# Antibody Fv variants against an Activator of Hsp90 ATPase homologue

The target was an Activator of Hsp90 ATPase homologue 1/2-like C-terminal domain-containing protein from Alphaproteobacteria, or possibly one domain of it.

Target sequence: MADLKLEREFPVEPATLFAWISDGAKLLQWWGPEGMHVPEHDLDFSRLGPWYSVMQNSEGQQYKVSGHVTHVDPPNSVGFTWAWHDDQDQRGAESHVTFSVTATDSGSRLVLDHRELADAEVAANHNQGWTSSLRKLEANCK

Starting Fv: VH: QVQLVQSGAEVKKPGASVKVSCKAFGYSFTFYVIHWVRQAPGQGLEWVGWILPKSGNTNYAQKFQGRVTMTRDTSISTAYMELSRLRSDDTAVYYCARSQFFGPAFYIWGQGTMVTVSS VL: DIQMTQSPSSVSASVGDRVTIACRASESIKKLLNWYQQRPGKAPQLLIQAASVLASGVPSRFSGSGSGTDFTLTINSLQPEDFATYYCQQTLSASTTFGGGTKLEIK

The predicted pose of the binder on its target:
């Protein structure tokens, strides 16, 4: 099992940042690595229960991820489970993501903590995907 | 171990066709896109097209429209590229390469197949 | 199609030198730009993705920068194994394209 952790600072109040990482409409504006889009989803981290997204890359290949929101603690944190689907729409190995928001002197900080990934290579690949997605969040949440 | 293994070198006359195979090992063949890239001797890389192994859908570079056909056989995890009406400037090494899930970053390449077109 | 222009087409340098290679896109590709290294007789190898993210196992003497239309690959303190040809690739469109290459030769 391997974990990854990313931190980013934003020039906005904690409640504003929390809305960007929990509200479904705001999530959609940055969800997925640069170059991908989300043609189908039930993406909303503002409430407990199931969620999913279908991401599509520039080649038209689709990748489905799903899980359950496990906690919602506004404006501080949200947690959710994460599993990719195979060609038969079956969920693979499950991992857990936590978004945490704290105040800073000049705004707020996001900590993205993704745990229980299969190995270091899987963690590195997810790190690249999250880093790309976070660049989109930074462009929007300012 | 993840790898792509291509068919052997081919020598063809102008006007003929060639079909190169690319067999995938060590991963779910339909999960990733397969690209074809060629390189003429002493020249740069040229993208030929891609195939989505799950659906069979393809996208070809404009230069190759009407001359290239990409297919696959999912039962043997193999992709194919056929190039018709060959001419001497089609002489090149033809590579298959696998995308990452988020787009065409090619970590995994086949060994290349030399296609020589000469009279 | 998005055209990718590399410069210079070749460069001569010595071990220990710093080299910068440029890649220009015909339209904005944001940061969707990869770099590859190809040694003679070998398939290309991914060096950098998303303009600046090093691929697994790539030495820190390699770095990438840029966004929009103008991108650079920088190699600090050249090593003997770095003498190769380098290609950029745009990944914005469904029809990915490569630059013409930059051959790095020993002086």
């Amino acid at each position: 099992m391997a974990d990854l952790k990313l931190e980013r600072e934003f020039p906005v109040e904690p409640a504003t940042l929390f809305a960007w990482i929990s509200d479904g409409a705001k999530l959609l504006q940055w969800w997925g690595p640069e170059g991908m889009h989300v043609p189908e989803h039930d993406l909303d981290f503002s409430r407990l229960g199931p969620w999913y997204s279908v991401m599509q890359n520039s080649e038209g290949q689709q990748y489905k991820v799903s899980g359950h929101v496990t906690h919602v603690d506004p404006p501080n944190s949200v947690g959710f489970t994460w599993a990719w689907h195979d060609d038969q729409d079956q969920r693979g190995a499950e991992s857990h993501v936590t978004f945490s928001v704290t105040a800073t002197d000049s705004g707020s900080r996001l900590v993205l903590d993704h745990r229980e990934l299969a190995d270091a290579e899987v963690a590195a690949n997810h790190n690249q995907g999250w880093t790309s997605s976070l660049r989109k969040l930074e462009a929007n949440c300012k | 171990q993840v790898q792509l293994v291509q068919s052997g070198a081919e020598v063809k006359k102008p006007g003929a066709s060639v079909k190169v195979s690319c067999k995938a090992f060590g991963y779910s063949f339909t999960f990733y896109v397969i690209h074809w890239v060629r390189q003429a001797p002493g020249q740069g890389l040229e993208w030929v097209g891609w195939i989505l192994p799950k659906s069979g859908n393809t996208n070809y570079a404009q230069k190759f429209q009407g001359r290239v056909t990409m297919t696959r056989d999912t039962s043997i995890s193999t992709a194919y590229m056929e190039l018709s009406r060959l001419r001497s400037d089609d002489t090149a090494v033809y590579y298959c390469a696998r995308s990452q899930f988020f787009g065409p970053a090619f970590y995994i390449w086949g060994q290349g197949t030399m296609v020589t077109v000469s009279s | 199609d998005i055209q990718m222009t590399q410069s210079p087409s070749s460069v001569s340098a010595s071990v220990g030198d710093r080299v910068t290679i440029a890649c220009r896109a015909s339209e904005s590709i944001k940061k969707l730009l990869n770099w590859y290294q190809q040694r003679p007789g070998k398939a290309p190898q991914l060096l950098i993705q998303a303009a600046s993210v090093l691929a697994s196992g790539v030495p820190s003497r390699f770095s990438g920068s840029g966004s929009g239309t103008d991108f650079t690959l920088t190699i600090n303190s050249l090593q003997p194994e770095d003498f190769a040809t380098y290609y950029c690739q745009q990944t914005l469109s469904a029809s990915t394209t490569f630059g013409g290459g930059t051959k790095l030769e020993i002086k």

The modelled site on the target comprised loop residues P33–M36, S58, E59, D86 and D87, strand residues M55, N57, G60, Q61, Y63, W84 and H85, and helix residues N125, Q128, G129 and R135. Numbering ran sequentially along each chain, without an antibody scheme.

All structures, and every shift in binding, came from computation and were not checked by experiment. Each mutant was built on and compared with the template, meaning the best design so far. The first template was the starting Fv, which could not be placed reliably on the target.

## 1. Heavy G103→H

Histidine replaced heavy G103 in CDR-H3, whose contacts were unknown. Predicted affinity fell, and the glycine stayed. The mutant had no reliable placement either, so no contact could explain the result.

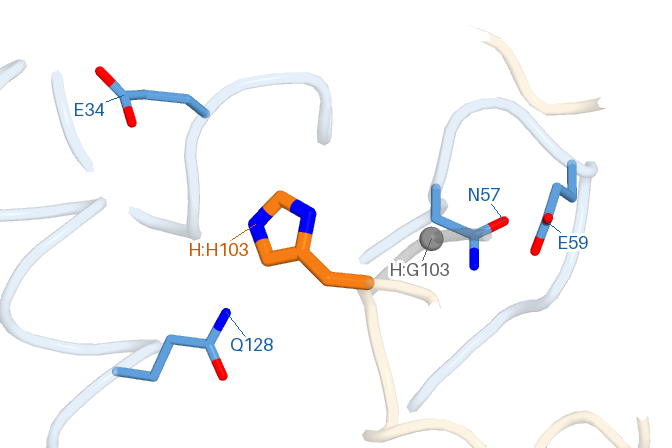
Heavy G103→H, with the old residue in gray, the new one in orange, and target E34, N57, E59 and Q128 in blue. The close-ups each come from a single predicted structure, whose polar contacts are dashed; the text goes by what most predictions agree on, which may be fewer bonds.

## 2. Light K31→Y

Light K31 in CDR-L1, likewise without assignable contacts, became tyrosine. Predicted affinity rose, and this mutant became the template. The Fv now had a defined pose, in which the tyrosine grazed target E34. Target R135 lay nearby, so exchanging a positive charge for an aromatic ring may have eased repulsion and added packing surface.

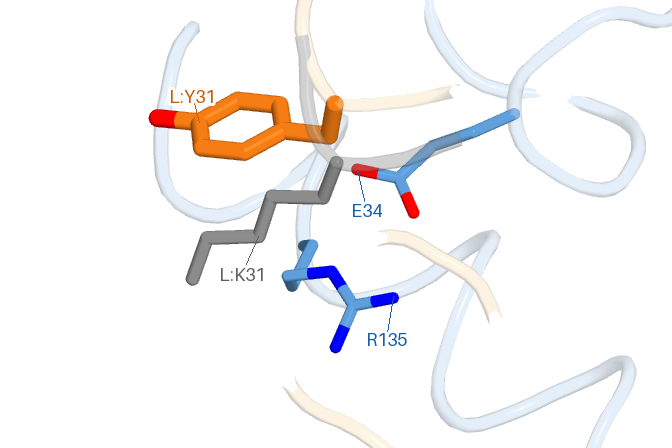
Light K31→Y with target E34 and R135.

## 3. Heavy H35→K

Heavy H35 in CDR-H1, which lay against target E59 and hydrogen-bonded to it, was changed to lysine. The change lowered predicted affinity and was dropped. The pose became uncertain. Although lysine offered a charge complementary to glutamate, it probably could not reproduce the ring's shape and hydrogen-bond geometry.

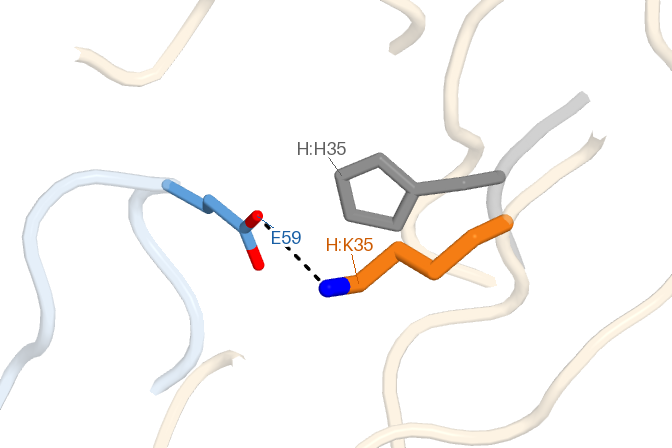
Heavy H35→K with target E59.

## 4. Light L92→F

Phenylalanine replaced light L92, a CDR-L3 residue in marginal contact with target S58. Predicted affinity fell sharply, and leucine was retained. The mutant could not be positioned with confidence. So faint a contact hardly explained the loss, though the larger ring may have crowded neighboring binder loops.

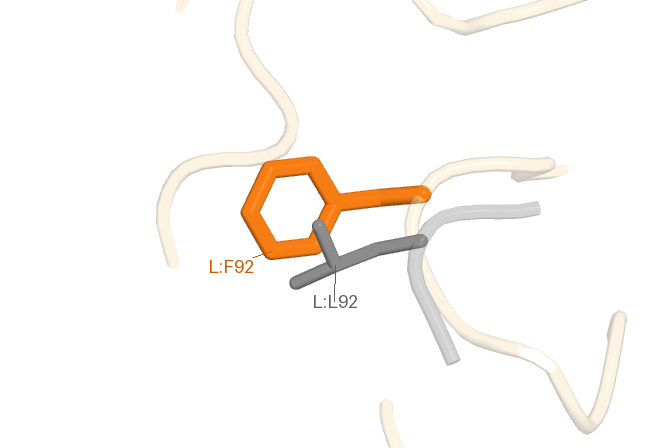
Light L92→F, with no target residue near enough to draw.

## 5. Heavy S55→T

Heavy S55 in CDR-H2 had no consistent contact with the target and was changed to threonine. Predicted affinity rose, and the change was carried forward. Threonine made no lasting contact either. Any benefit was presumably indirect, perhaps from its branched side chain steadying the loop.

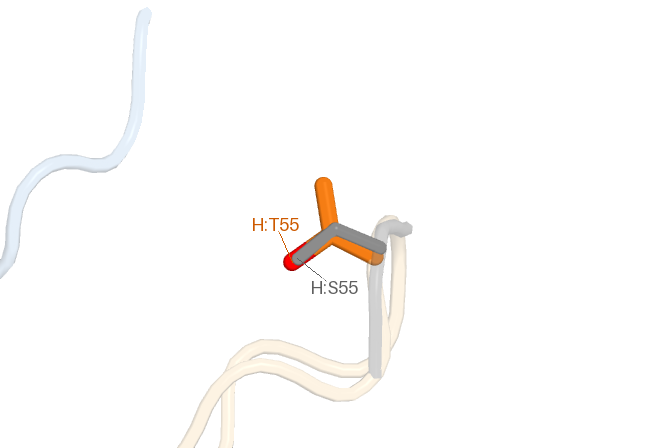
Heavy S55→T, with no target residue within drawing range.

## 6. Light L32→N

Light L32 in CDR-L1, which rested against target E34 and G35, became asparagine. A large fall in predicted affinity left the template unchanged. Asparagine held no stable contact, and the hydrogen bond from light Q49 to target Q128 also disappeared. Leucine's nonpolar bulk probably helped seat the light chain.

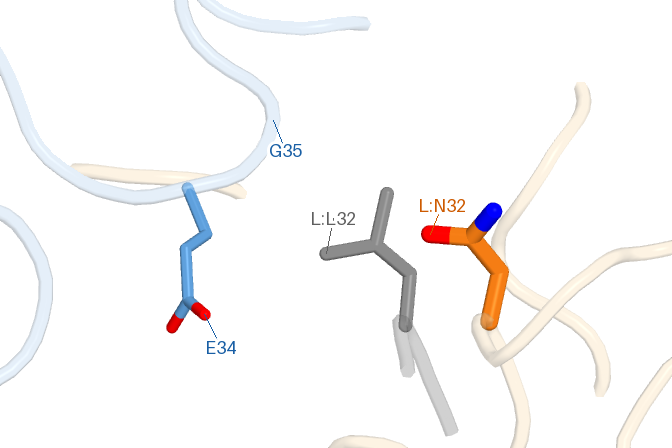
Light L32→N with target E34 and G35.

## 7. Heavy F102→L

Leucine replaced heavy F102 in CDR-H3, whose ring lay against target P33, M36 and Q128. Predicted affinity fell steeply, so phenylalanine stayed.

Leucine still touched target P33 and reached W84, but missed M36 and Q128. Packing was also lost between heavy V33 and target Q61, heavy H35 and target E59, and light L32 and target G35. These scattered losses suggested that the ring helped set the position of the whole Fv.

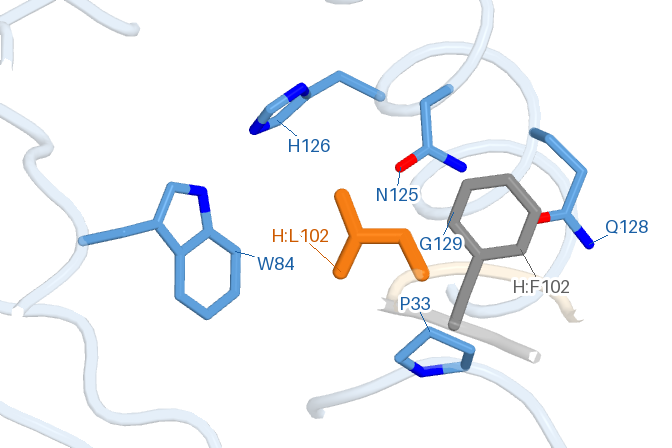
Heavy F102→L, with the old binder laid onto the new pose, beside target P33, W84, N125, H126, Q128 and G129.

## 8. Heavy F101→L

Heavy F101 in CDR-H3 was changed to leucine. Its ring had nestled among target P33, M36, M55, Y63 and W84, with a backbone hydrogen bond linking the residue to target N57. Predicted affinity fell a long way, and the mutant was set aside. No dependable pose remained. Leucine probably filled this hydrophobic, partly aromatic pocket less completely.

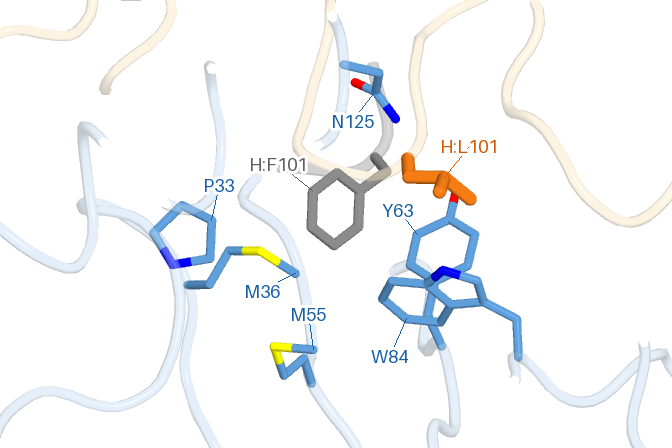
Heavy F101→L with target P33, M36, M55, Y63, W84 and N125.

## 9. Heavy Y107→D

Aspartate replaced heavy Y107, a CDR-H3 residue hydrogen-bonded to target Q128. Predicted affinity fell markedly, and tyrosine was kept. The mutant's placement was unreliable. Aspartate was probably too short to make the same bond, and losing the ring may have weakened support for the loop.

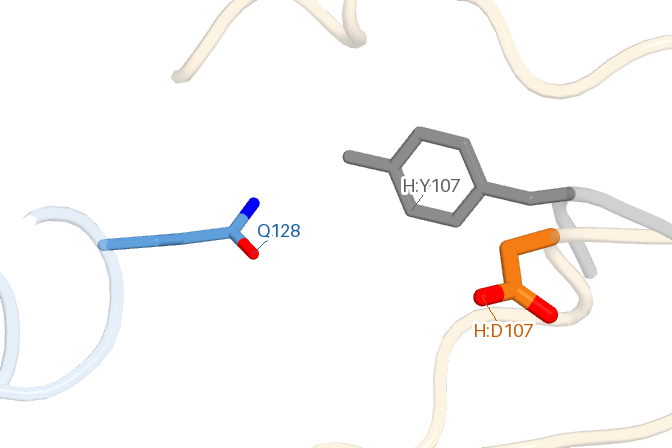
Heavy Y107→D, with the mutant laid onto the template's pose, beside target Q128.

## 10. Heavy P104→D

Heavy P104 in CDR-H3, which sat against target E59, became aspartate. The result was a steep fall in predicted affinity, and the template stood. The Fv no longer settled into a clear pose. A negative charge beside the glutamate was a likely cause, as was the loss of proline's rigidity.

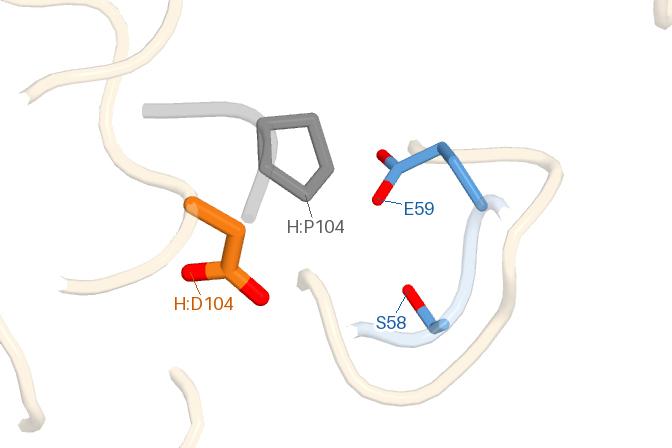
Heavy P104→D with target S58 and E59.

## 11. Light T91→S

Serine replaced light T91, a CDR-L3 residue in marginal contact with target S58. Predicted affinity rose sharply, making this mutant the template.

Serine, too, only brushed target S58. Elsewhere, heavy F102 gained packing against target G129 and lost it against target M36, while light Y31 and L32 drew away from target E34 and G35, respectively. Removing a methyl group may have let the loops settle differently, although these shifts did not clearly explain the size of the gain.

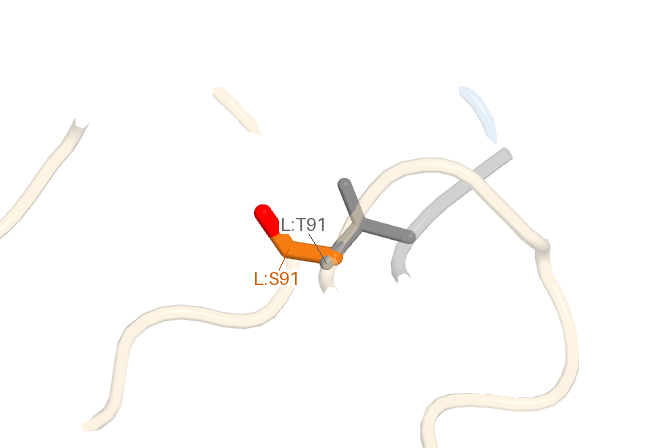
Light T91→S, with no target residue close enough to show.

## 12. Light K30→S

Light K30 in CDR-L1, which had no persistent target contact, became serine. Predicted affinity was essentially unchanged, and the template kept its lysine. Serine formed a hydrogen bond to target E34. That bond may merely have replaced bonds to water, or offset a lost long-range attraction between lysine and glutamate.

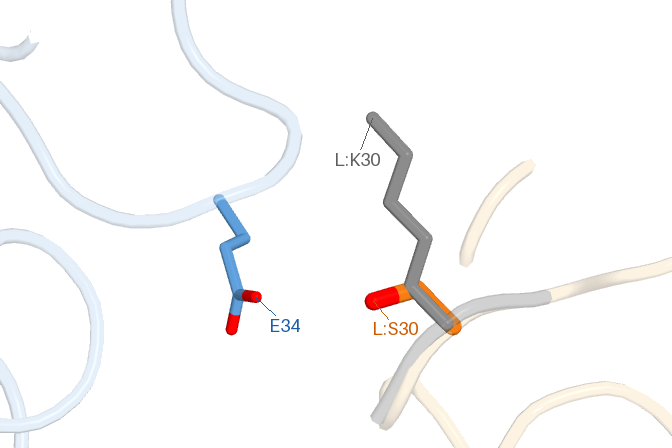
Light K30→S with target E34.

## 13. Heavy F101→L

Leucine replaced heavy F101 in the template that now carried light S91. The phenylalanine still contacted target P33, M36, M55, Y63 and W84 and kept the backbone hydrogen bond to N57. Predicted affinity fell heavily, and the change was discarded.

This time a pose was available: leucine preserved the hydrogen bond and touched target M36, Y63 and W84, but lost P33 and M55. Heavy F102 regained target M36, light Y31 regained target E34, and a backbone hydrogen bond joined light A50 to target R135. These additions apparently could not make up for an underfilled pocket.

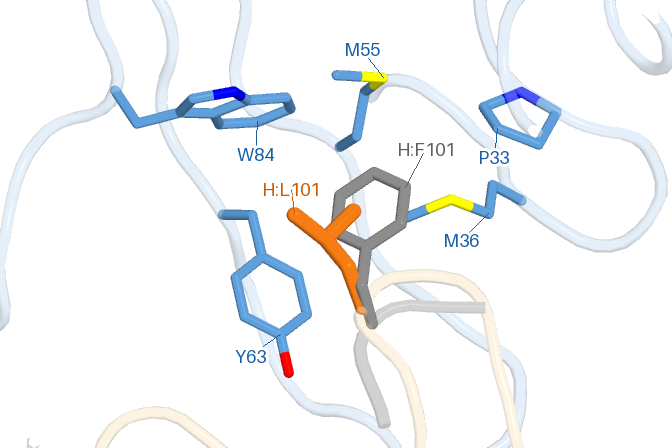
Heavy F101→L with target P33, M36, M55, Y63 and W84.

## 14. Heavy W50→R

Heavy W50 in CDR-H2, which pressed against target E59, was changed to arginine. Predicted affinity fell far below the template's, so tryptophan remained. No trustworthy pose emerged. As at heavy position 35, a ring shaped to the glutamate's surroundings seemed to matter more than an opposite charge.

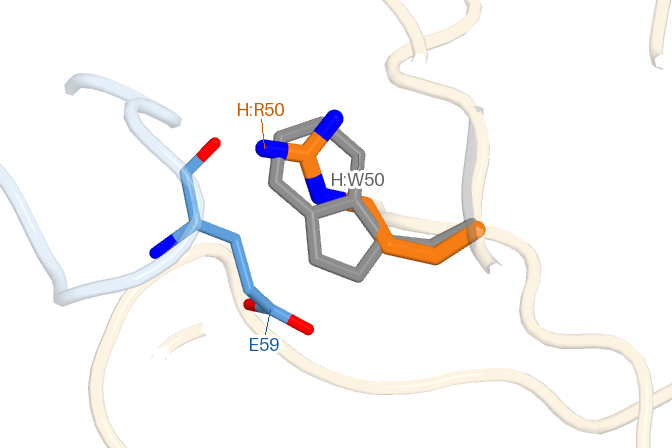
Heavy W50→R, with the mutant laid onto the template's pose, beside target E59.

## 15. Heavy L52→I

Isoleucine replaced heavy L52, a CDR-H2 residue that also lay against target E59. Predicted affinity fell, and the change was not kept. Isoleucine touched target G60 instead. Branching closer to the backbone probably steered the side chain away from the glutamate.

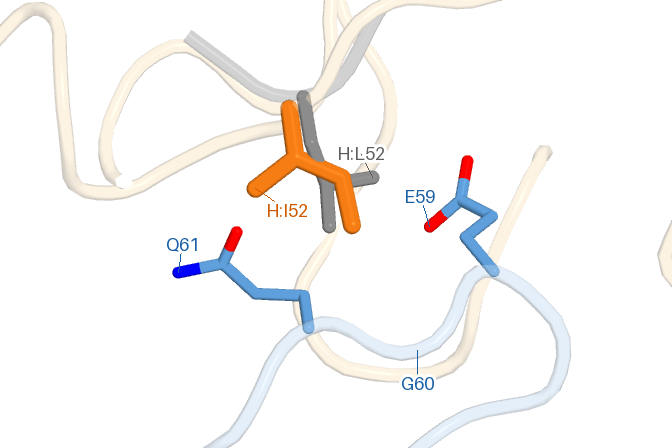
Heavy L52→I with target E59, G60 and Q61.

## The final design and the target's preferences

The best design was mutant 11, carrying heavy S55→T and light K31→Y/T91→S. Its predicted affinity was far above that of the starting Fv, and its interface was modelled with confidence.

Final Fv: VH: QVQLVQSGAEVKKPGASVKVSCKAFGYSFTFYVIHWVRQAPGQGLEWVGWILPKTGNTNYAQKFQGRVTMTRDTSISTAYMELSRLRSDDTAVYYCARSQFFGPAFYIWGQGTMVTVSS VL: DIQMTQSPSSVSASVGDRVTIACRASESIKYLLNWYQQRPGKAPQLLIQAASVLASGVPSRFSGSGSGTDFTLTINSLQPEDFATYYCQQSLSASTTFGGGTKLEIK

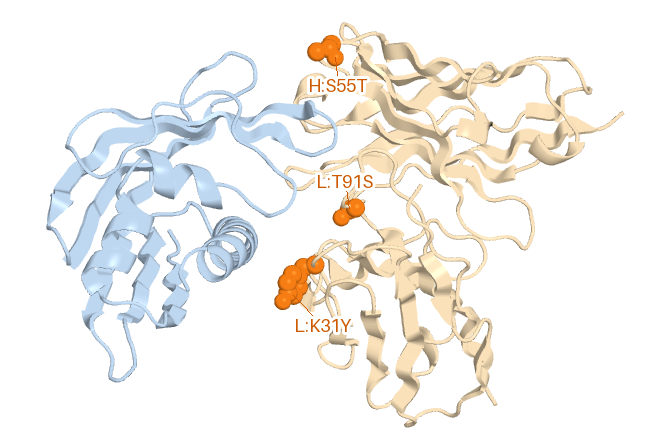
The whole final complex, with the target in pale blue, the binder in pale orange, and side chains that differ from the start as orange spheres.

The predictions favored aromatic rings in CDR-H3: heavy F101 in the pocket formed by target P33, M36, M55, Y63 and W84, and heavy F102 against target P33, Q128 and G129. Around target E59 they favored a close-fitting, largely neutral cradle, with hydrogen bonds from heavy H35 and S99 and packing from heavy V33, W50, L52 and P104.

At the rim, tyrosine was preferred to lysine at light position 31, where it finally lay against target R135. Heavy S28, T30 and F31 together engaged target Q61, Y63, D86 and D87, and light Q49 and V53 met target Q128, although these five positions were never varied. In supporting positions, the predictions favored leucine at light 32 and 92, serine at light 91, threonine at heavy 55, glycine at heavy 103 and tyrosine at heavy 107.

They disfavored trading either CDR-H3 phenylalanine for leucine, placing a charge of either sign around target E59, shifting the branch at heavy 52, shortening heavy 107 to an acid, making light 32 polar, and adding bulk at heavy 103 or light 92.